# Side-chain replacements in a nanobody directed at a cupin domain

The starting design is a 115-residue nanobody modelled against a cupin domain-containing protein from Oceanospirillaceae. All structures and effects on binding are computed, not measured.

Target sequence: MTRIDLIKMEGARVARISLAPGEISPNHYHTEVVENVVCLAGKLEIRFDDSSKTEVLVPGNIYEIKPEEPHFLINLCDSTSEYLLVQKGAYDFVPAQ

Starting nanobody: QVQLVESGGGLVQAGGSLRLSCAASGFTVSDYEMYWYRQAPGKEREWVAAIAANIDFGEYADSVKGRFTISRDNAKNTVYLQMNSLKPEDTAVYYCYVWVNRDYWGQGTQVTVSA

Modelled complex:
């Protein structure tokens, strides 16, 4: 997975992230950050620790992840998928199992 | 492969300073966001600081803001945590962390701050 930070400042982060075929993002949550995932290319799935909930994103789709929701992204394509990660709030990063 | 080795922990009196080091191998530290965490006895591991991958920008937990500074030395492939004005509540095992293709954690370094 590759990451390009576009904006980093107190209370806000914007990054472009690329996932190769078979790659995933870290399973994690934030305690105060509201996170928006904007699909830019390919096809993505957001998986939550609550296995009854998944979200599939194609280019142009946006999904808001609330604080305290452990999640990770999966590239569903056999080519590279890309997304914009927009984060607002007091930052932390809590890895989940 | 990917390894993280923390060092620089020790015993220090309240108000003192320590600098922790995280020597990385198997990846280039400037290509990834790098993190420090800590775990006190009987508590969950908590985030302390992060340093951005492609820009020199650090972020901090509120409890350490203004006292701790995260930095990196690209020539040594090493991330640092400068800890100033240490308090007894900063006592913990400190861990370096990165996501490259999965989670990688160092073994940790003990920091003990005496009253």
């Amino acid at each position: 997975m590759t990451r390009i930070d576009l904006i980093k400042m107190e209370g806000a982060r914007v990054a472009r992230i690329s996932l190769a075929p078979g790659e995933i993002s870290p399973n994690h949550y934030h305690t105060e950050v509201v996170e928006n995932v904007v699909c830019l290319a390919g096809k993505l799935e957001i998986r939550f620790d609550d296995s009854s909930k998944t979200e599939v994103l194609v280019p142009g789709n946006i999904y808001e992840i609330k604080p305290e929701e452990p999640h990770f992204l999966i590239n569903l394509c056999d080519s590279t998928s890309e997304y914009l990660l927009v984060q607002k709030g007091a930052y932390d990063f809590v890895p989940a199992q | 492969q990917v390894q993280l080795v923390e060092s620089g922990g020790g015993l220090v009196q309240a108000g003192g300073s320590l600098r922790l080091s995280c020597a990385a191998s198997g990846f280039t530290v400037s290509d990834y966001e790098m993190y420090w965490y800590r775990q006190a006895p009987g508590k969950e591991r908590e985030w302390v600081a992060a340093i951005a991958a492609n820009i020199d920008f650090g972020e901090y937990a509120d409890s350490v803001k203004g006292r701790f500074t995260i930095s990196r030395d690209n020539a040594k492939n090493t991330v640092y945590l400068q800890m100033n004005s240490l308090k007894p509540e900063d006592t913990a095992v400190y861990y370096c962390y990165v996501w490259v293709n999965r989670d990688y954690w160092g073994q940790g370094t003990q920091v003990t701050v005496s009253a």

Numbering is sequential along each chain rather than by an antibody scheme. Residues belong to the nanobody unless marked as the target's.

CDR2 lies against the target's N-terminal strand, and Glu33 and Glu59 form salt bridges with target Lys8 and Arg13. Tyr35, Tyr37, Trp47, Tyr97 and Trp105 meet the C-terminal loop, target Tyr91 to Pro95, while Trp99 rests on target Ile24 to Pro26. Each variant is compared with the parent sequence, the best design up to that point.

## Ile55→Phe

Ile55, in CDR2, packs against target Lys8. The replacement is predicted to be harmless but brings no clear gain, and is not kept. The ring also reaches target Asp5, suggesting room for a larger hydrophobic group.

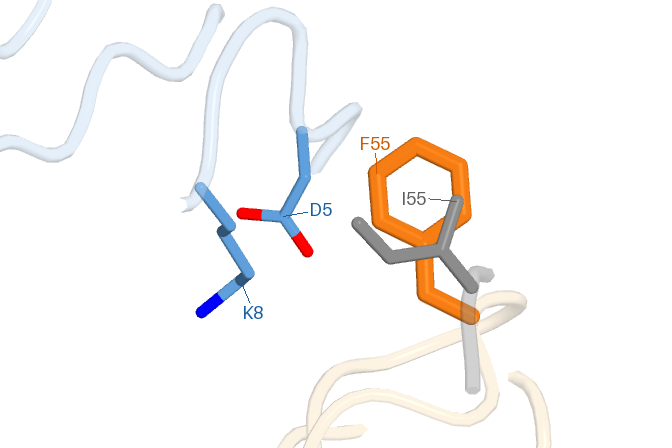
Ile55→Phe beside target Asp5 and Lys8, with the old side chain gray, the new one orange and target residues blue. In every panel, a dashed line is a polar contact in that particular model; only those that persist from model to model count as bonds in the text.

## Tyr35→Ile + Ile55→Asn + Phe57→Glu

Tyr35 in CDR1 contacts target Phe93; in CDR2, Ile55 and Phe57 cover target Lys8, and Phe57 also meets target Met9. The combination is predicted to be harmful. No reliable pose emerges, possibly because two rings and an aliphatic contact disappear together.

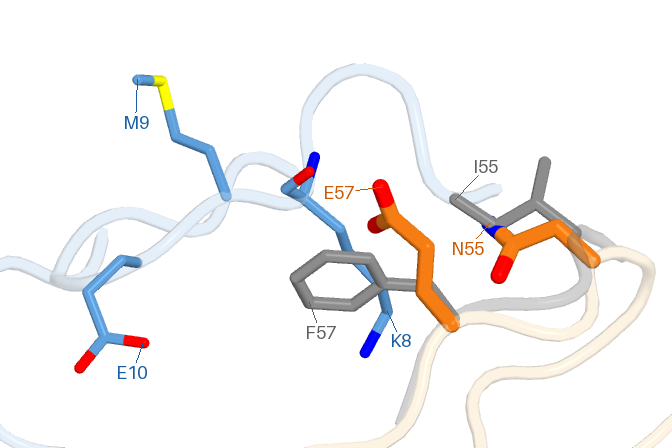
Phe57→Glu and Ile55→Asn overlaid on the parent pose, near target Lys8, Met9 and Glu10.

## Tyr35→Arg

Tyr35 rests against target Phe93. Arginine here is predicted to be very harmful, leaving the placement uncertain. A flexible, charged chain is probably a poor substitute for a ring in this aromatic contact.

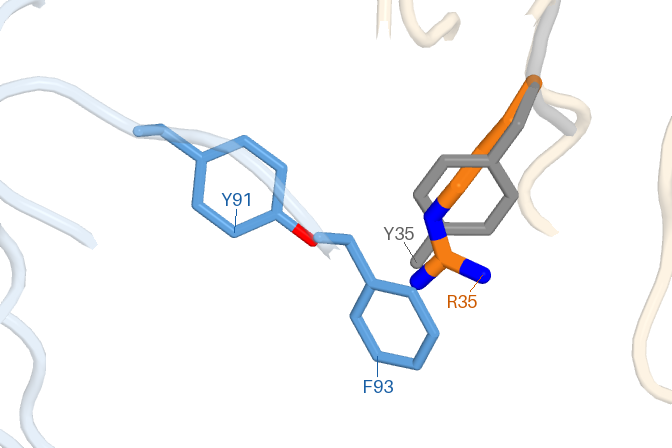
Tyr35→Arg with target Tyr91 and Phe93.

## Glu33→Arg + Ala52→Ser + Phe57→Arg

Glu33 pairs with target Lys8 and Arg13, and Ala52 and Phe57 both touch that lysine. Predicted to be severely harmful, the variant has no dependable pose. Two arginines facing a positive patch suggest charge repulsion, although no replacement is isolated.

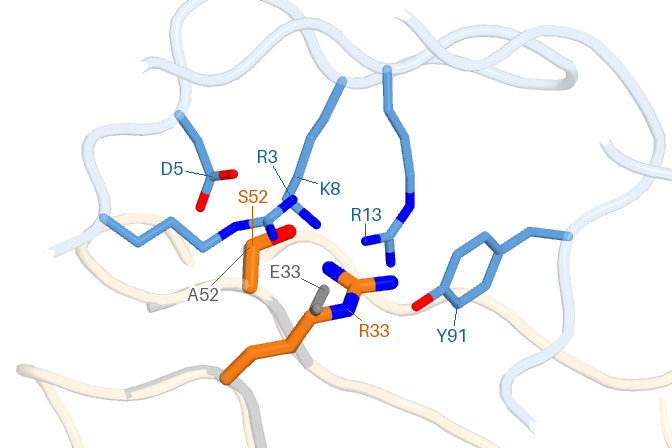
Glu33→Arg and Ala52→Ser overlaid on the parent pose, near target Arg3, Lys8 and Arg13.

## Tyr35→Trp + Glu59→Leu + Val100→Thr

Tyr35 meets target Phe93, Glu59 in CDR2 bridges target Lys8 and Arg13, and Val100 in CDR3 grazes target Met1. The set is predicted to be strongly harmful and cannot be placed reliably. Leucine forfeits the salt bridges, and tryptophan may crowd its site.

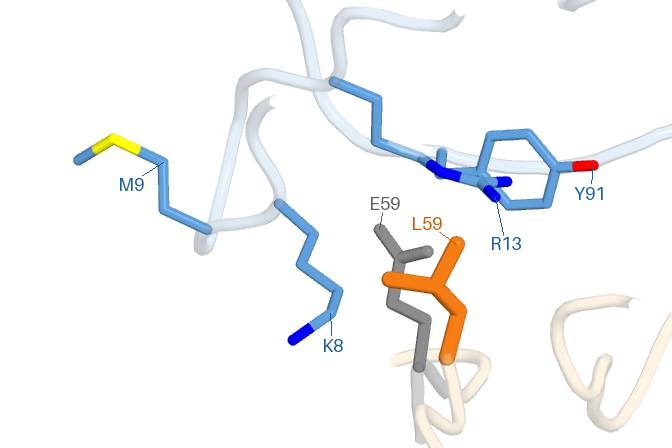
Glu59→Leu near target Lys8, Arg13 and Tyr91.

## Tyr35→Phe

This replacement removes only the hydroxyl from the ring touching target Phe93. It is predicted to be helpful and enters the parent sequence. The ring contact persists, Glu33 trades its salt bridge with target Arg13 for one with target Arg3, and the Ala53 backbone gains a hydrogen bond to target Asp5. A wholly nonpolar ring may let the surfaces settle together better.

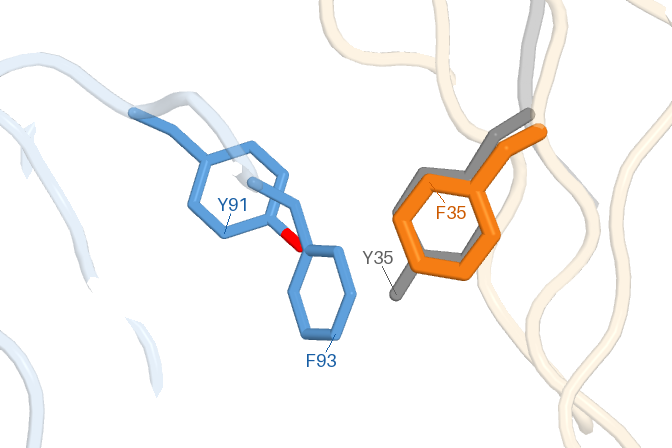
Tyr35→Phe with target Tyr91 and Phe93.

## Glu33→Gln + Ala53→Thr + Asp103→Gln

Glu33 engages target Arg3, Lys8 and Tyr91; Ala53 bonds to target Asp5 through its backbone; Asp103, in CDR3, has no stable partner. Together the replacements are predicted to be helpful, and all are carried forward.

Gln33 gives up the salt bridges but stays against target Arg3 and hydrogen-bonds to target Arg13. Thr53 adds packing on target Arg3 and hydrogen bonds to its backbone and to target Asp5, while Gln103 brushes target Pro95. The richer bonding along the strand may explain the gain, but credit cannot be divided.

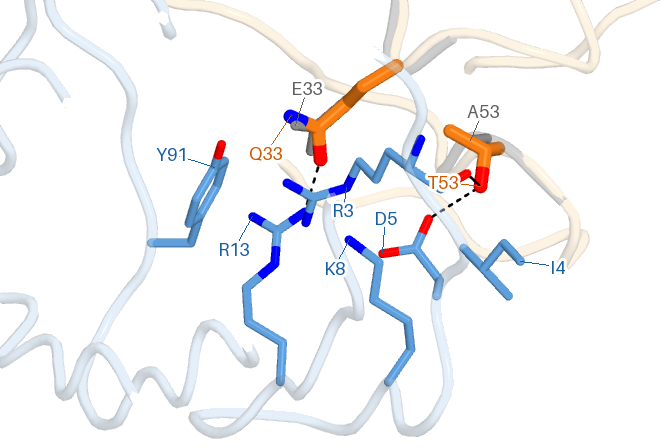
Glu33→Gln and Ala53→Thr near target Arg3, Asp5 and Arg13.

## Ser30→Arg + Ala52→Ser + Ile55→Leu

Ser30, in CDR1, makes no lasting contact; Ala52 touches target Asp5 and Lys8, and Ile55 now lies on target Asp5. This variant is predicted to be helpful and becomes the parent sequence.

Arg30 stays free and Ser52 only skims target Asp5, but Leu55 extends to target Ile7. Phe57 shifts from target Met9 to Asp5, and Glu59 adds packing on target Lys8. A closer fit of CDR2 is a plausible shared cause.

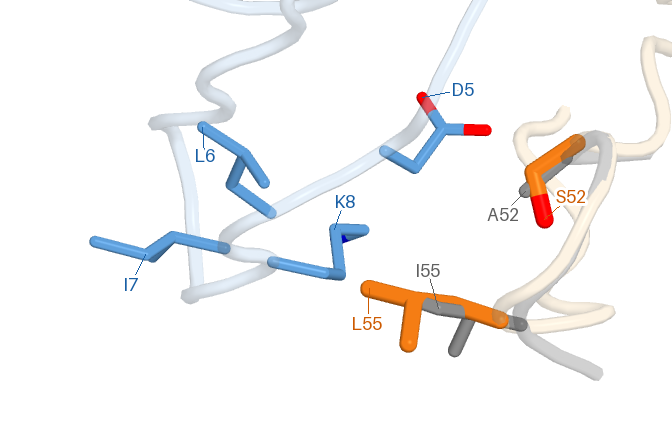
Ile55→Leu and Ala52→Ser along target Asp5 to Lys8.

## Tyr32→Met + Gln33→Leu + Val100→Ile

Tyr32 and Val100 lightly touch target Met1, while Gln33 lies against target Arg3 and, in this parent, hydrogen-bonds to target Tyr91. The replacements are predicted to be harmful. Leu33 keeps the packing but cannot make the hydrogen bond, and the other two lose contact. Position 33 may need a polar tip.

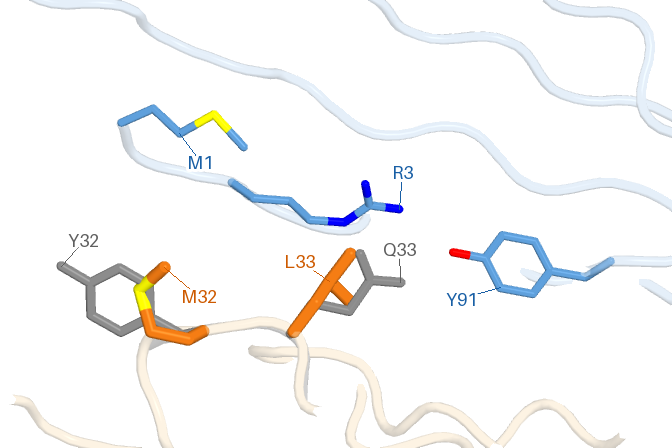
Gln33→Leu and Tyr32→Met near target Met1, Arg3 and Tyr91.

## Glu59→Arg

Glu59 packs beside target Tyr91 and forms salt bridges with target Lys8 and Arg13. Reversing its charge is predicted to be highly harmful, and no convincing pose remains. Repulsion from both former partners is the likely cause.

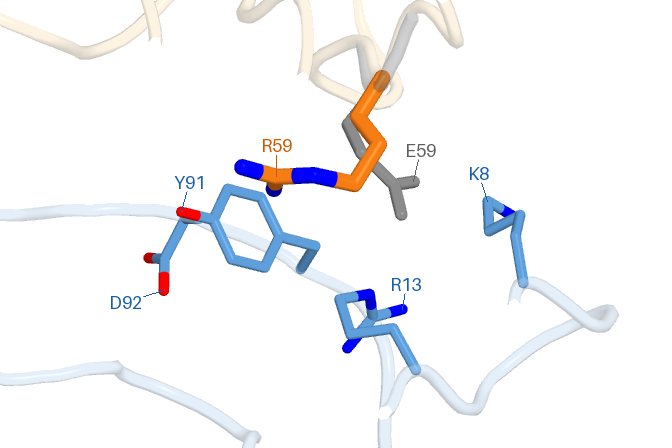
Glu59→Arg overlaid on the parent pose, near target Lys8, Arg13 and Tyr91.

## Asn54→Asp + Leu55→Gln + Tyr97→Phe

Asn54 touches target Ile4 and bonds to the target Asp5 backbone, Leu55 covers target Asp5 and Ile7, and Tyr97 in CDR3 meets target Phe93 and Pro95. The change is predicted to be harmful overall. Phe97 retains both contacts, but Asp54 disengages, Gln55 moves to target Lys8, and Glu59 loses its bridge to that lysine. Repulsion between Asp54 and target Asp5 may loosen CDR2.

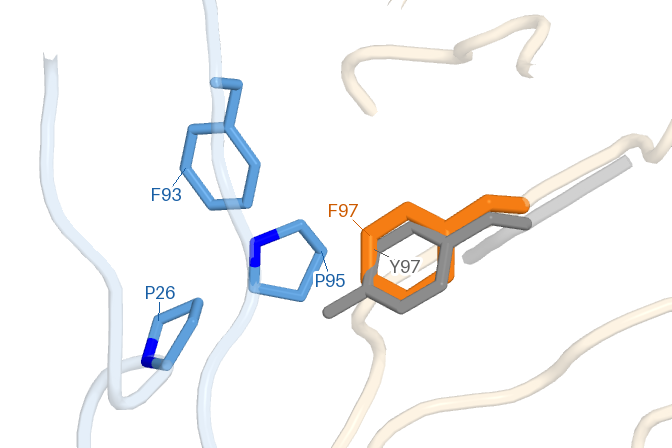
Tyr97→Phe with target Pro26, Phe93 and Pro95.

## Ser52→Asp + Thr53→Pro + Trp99→Tyr

Ser52 skims target Asp5, Thr53 bonds to target Arg3 and Asp5, and Trp99 covers target Ile24 to Pro26. These replacements are predicted to be harmful. Asp52 gains salt bridges to target Arg3, Lys8 and Arg13 but sits near the like-charged target Asp5, and Tyr99 stays on its loop. Pro53, lacking both hydroxyl and amide hydrogen, loses the strand hydrogen bonds, as does Asn54; this may outweigh the new ion pairs.

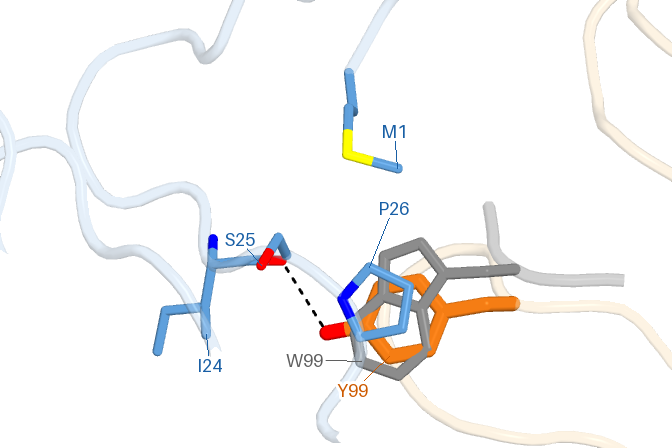
Trp99→Tyr with target Ile24, Ser25 and Pro26.

## Tyr32→Leu + Tyr97→His + Val100→Ala

Tyr32 and Val100 make marginal contacts near target Met1, and Tyr97 spans target Phe93 and Pro95. The variant is predicted to be markedly harmful. Leu32 still grazes the target and Ala100 does not, while His97 keeps only target Pro95. Its smaller, more polar ring may cover the site poorly, though the contacts change little for so large an effect.

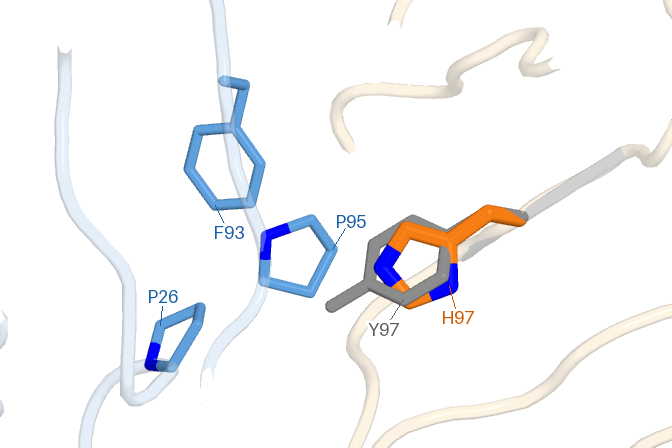
Tyr97→His with target Pro26, Phe93 and Pro95.

## Phe35→Arg

Phe35 packs against target Phe93. As in the starting design, arginine is predicted to be very harmful and yields no trustworthy pose. Burying a charge against this ring is probably costly in either background.

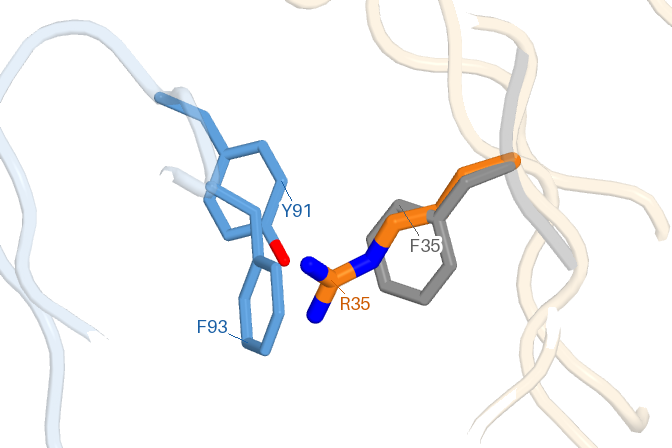
Phe35→Arg overlaid on the parent pose, near target Tyr91 and Phe93.

## Asn54→Tyr + Phe57→Tyr + Tyr97→Arg

Asn54 and Phe57 line the strand around target Asp5, and Tyr97 contacts target Phe93 and Pro95. The three are predicted to be severely harmful, with the pose unresolved. Added bulk at the strand and charge at the hydrophobic loop could both contribute.

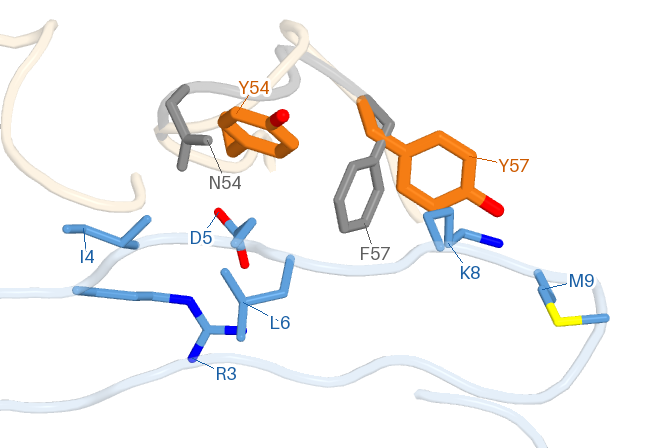
Asn54→Tyr and Phe57→Tyr overlaid on the parent pose, along target Arg3 to Met9.

## Gln33→Glu + Phe35→Tyr + Ser52→Asp

Gln33 contacts target Arg3 and Tyr91, Phe35 meets target Phe93, and Ser52 borders target Asp5. This set, which includes two reversions, is predicted to be strongly harmful. Glu33 forms three salt bridges and Tyr35 bonds to target Tyr91, yet Asp52 again sits close to target Asp5, and Thr53, Asn54 and Phe57 each lose a strand contact. Extra ion pairs apparently do not offset a disturbed CDR2.

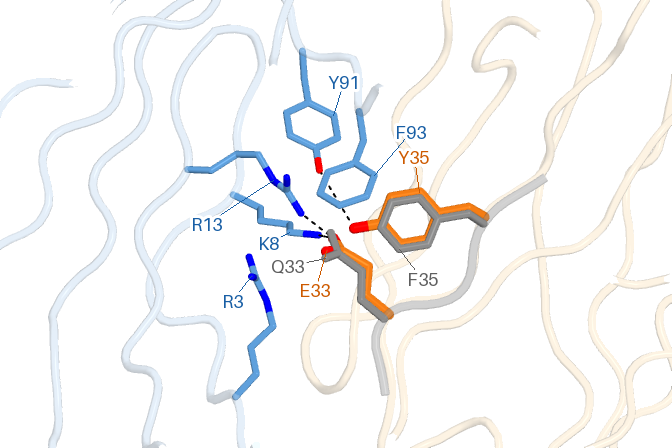
Gln33→Glu and Phe35→Tyr near target Arg3, Lys8, Arg13, Tyr91 and Phe93.

## Trp99→Ser

Trp99 lies across target Ile24, Ser25 and Pro26. Serine alone is predicted to be highly harmful, and the nanobody loses its defined placement. The broad indole surface probably anchors CDR3 in a way a small side chain cannot.

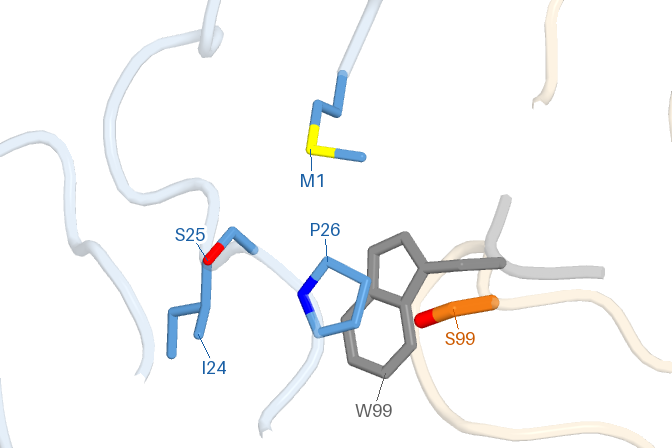
Trp99→Ser with target Ile24, Ser25 and Pro26.

## Ser52→Arg + Leu55→Ile + Phe57→Tyr

All three CDR2 residues border target Asp5, with Leu55 also reaching target Ile7 and Phe57 target Lys8. The combination is predicted to be very harmful and gives no reliable complex. Arg52 would bring bulk and positive charge toward the basic patch, although the other replacements may share responsibility.

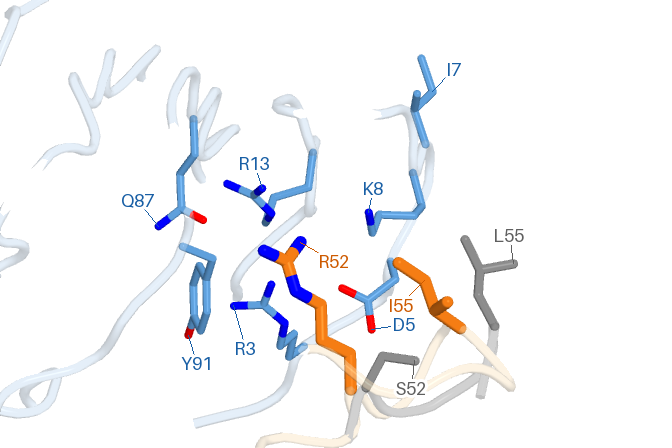
Ser52→Arg and Leu55→Ile overlaid on the parent pose, near target Arg3, Asp5, Ile7 and Lys8.

## Leu55→Glu + Glu59→Asp + Tyr97→Phe

Leu55 covers target Asp5 and Ile7, Glu59 bridges target Lys8 and Arg13, and Tyr97 meets target Phe93 and Pro95. These changes are predicted to be markedly harmful. Asp59 preserves both salt bridges, but Glu55 disengages and Phe97 here loses target Phe93. Exchanging a hydrophobic contact for an acid near target Asp5 may be part of the cause.

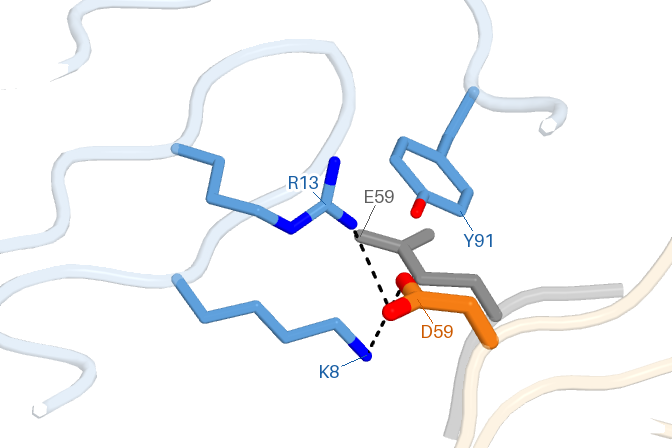
Glu59→Asp with target Lys8, Arg13 and Tyr91.

## The best design and what the target favors

The best design carries Ser30→Arg + Glu33→Gln + Tyr35→Phe + Ala52→Ser + Ala53→Thr + Ile55→Leu + Asp103→Gln. Its interface is confidently modelled, and it is predicted to bind far better than the start.

Its sequence is: QVQLVESGGGLVQAGGSLRLSCAASGFTVRDYQMFWYRQAPGKEREWVAAISTNLDFGEYADSVKGRFTISRDNAKNTVYLQMNSLKPEDTAVYYCYVWVNRQYWGQGTQVTVSA

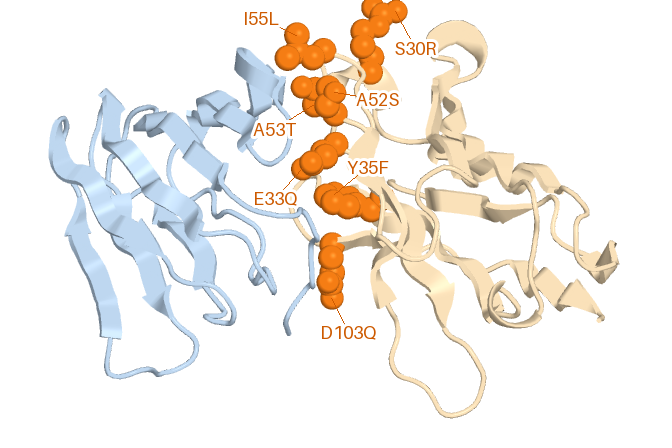
The final complex, with the target pale blue, the nanobody pale orange and side chains that differ from the start as orange spheres.

The predictions favor aromatic cover for two target loops. Phe35, Tyr37, Trp47, Tyr97 and Trp105 enclose target Tyr91 to Pro95, with Tyr37 also bonding to the target Phe93 backbone, and Trp99 spans target Ile24 to Pro26. Single replacements support phenylalanine over tyrosine at 35 and argue against arginine there or serine at 99.

At the basic patch, the predictions favor Glu59 opposite target Lys8 and Arg13, with neutral, polar Gln33 nearby. Along the strand, they favor a small uncharged residue at 52, hydrogen bonding from Thr53 and Asn54, and hydrophobic packing from Leu55 and Phe57, though this evidence comes mostly from combined replacements. They disfavor arginine facing the basic patch, acids near target Asp5, and salt bridges gained at the expense of the strand's hydrogen bonds.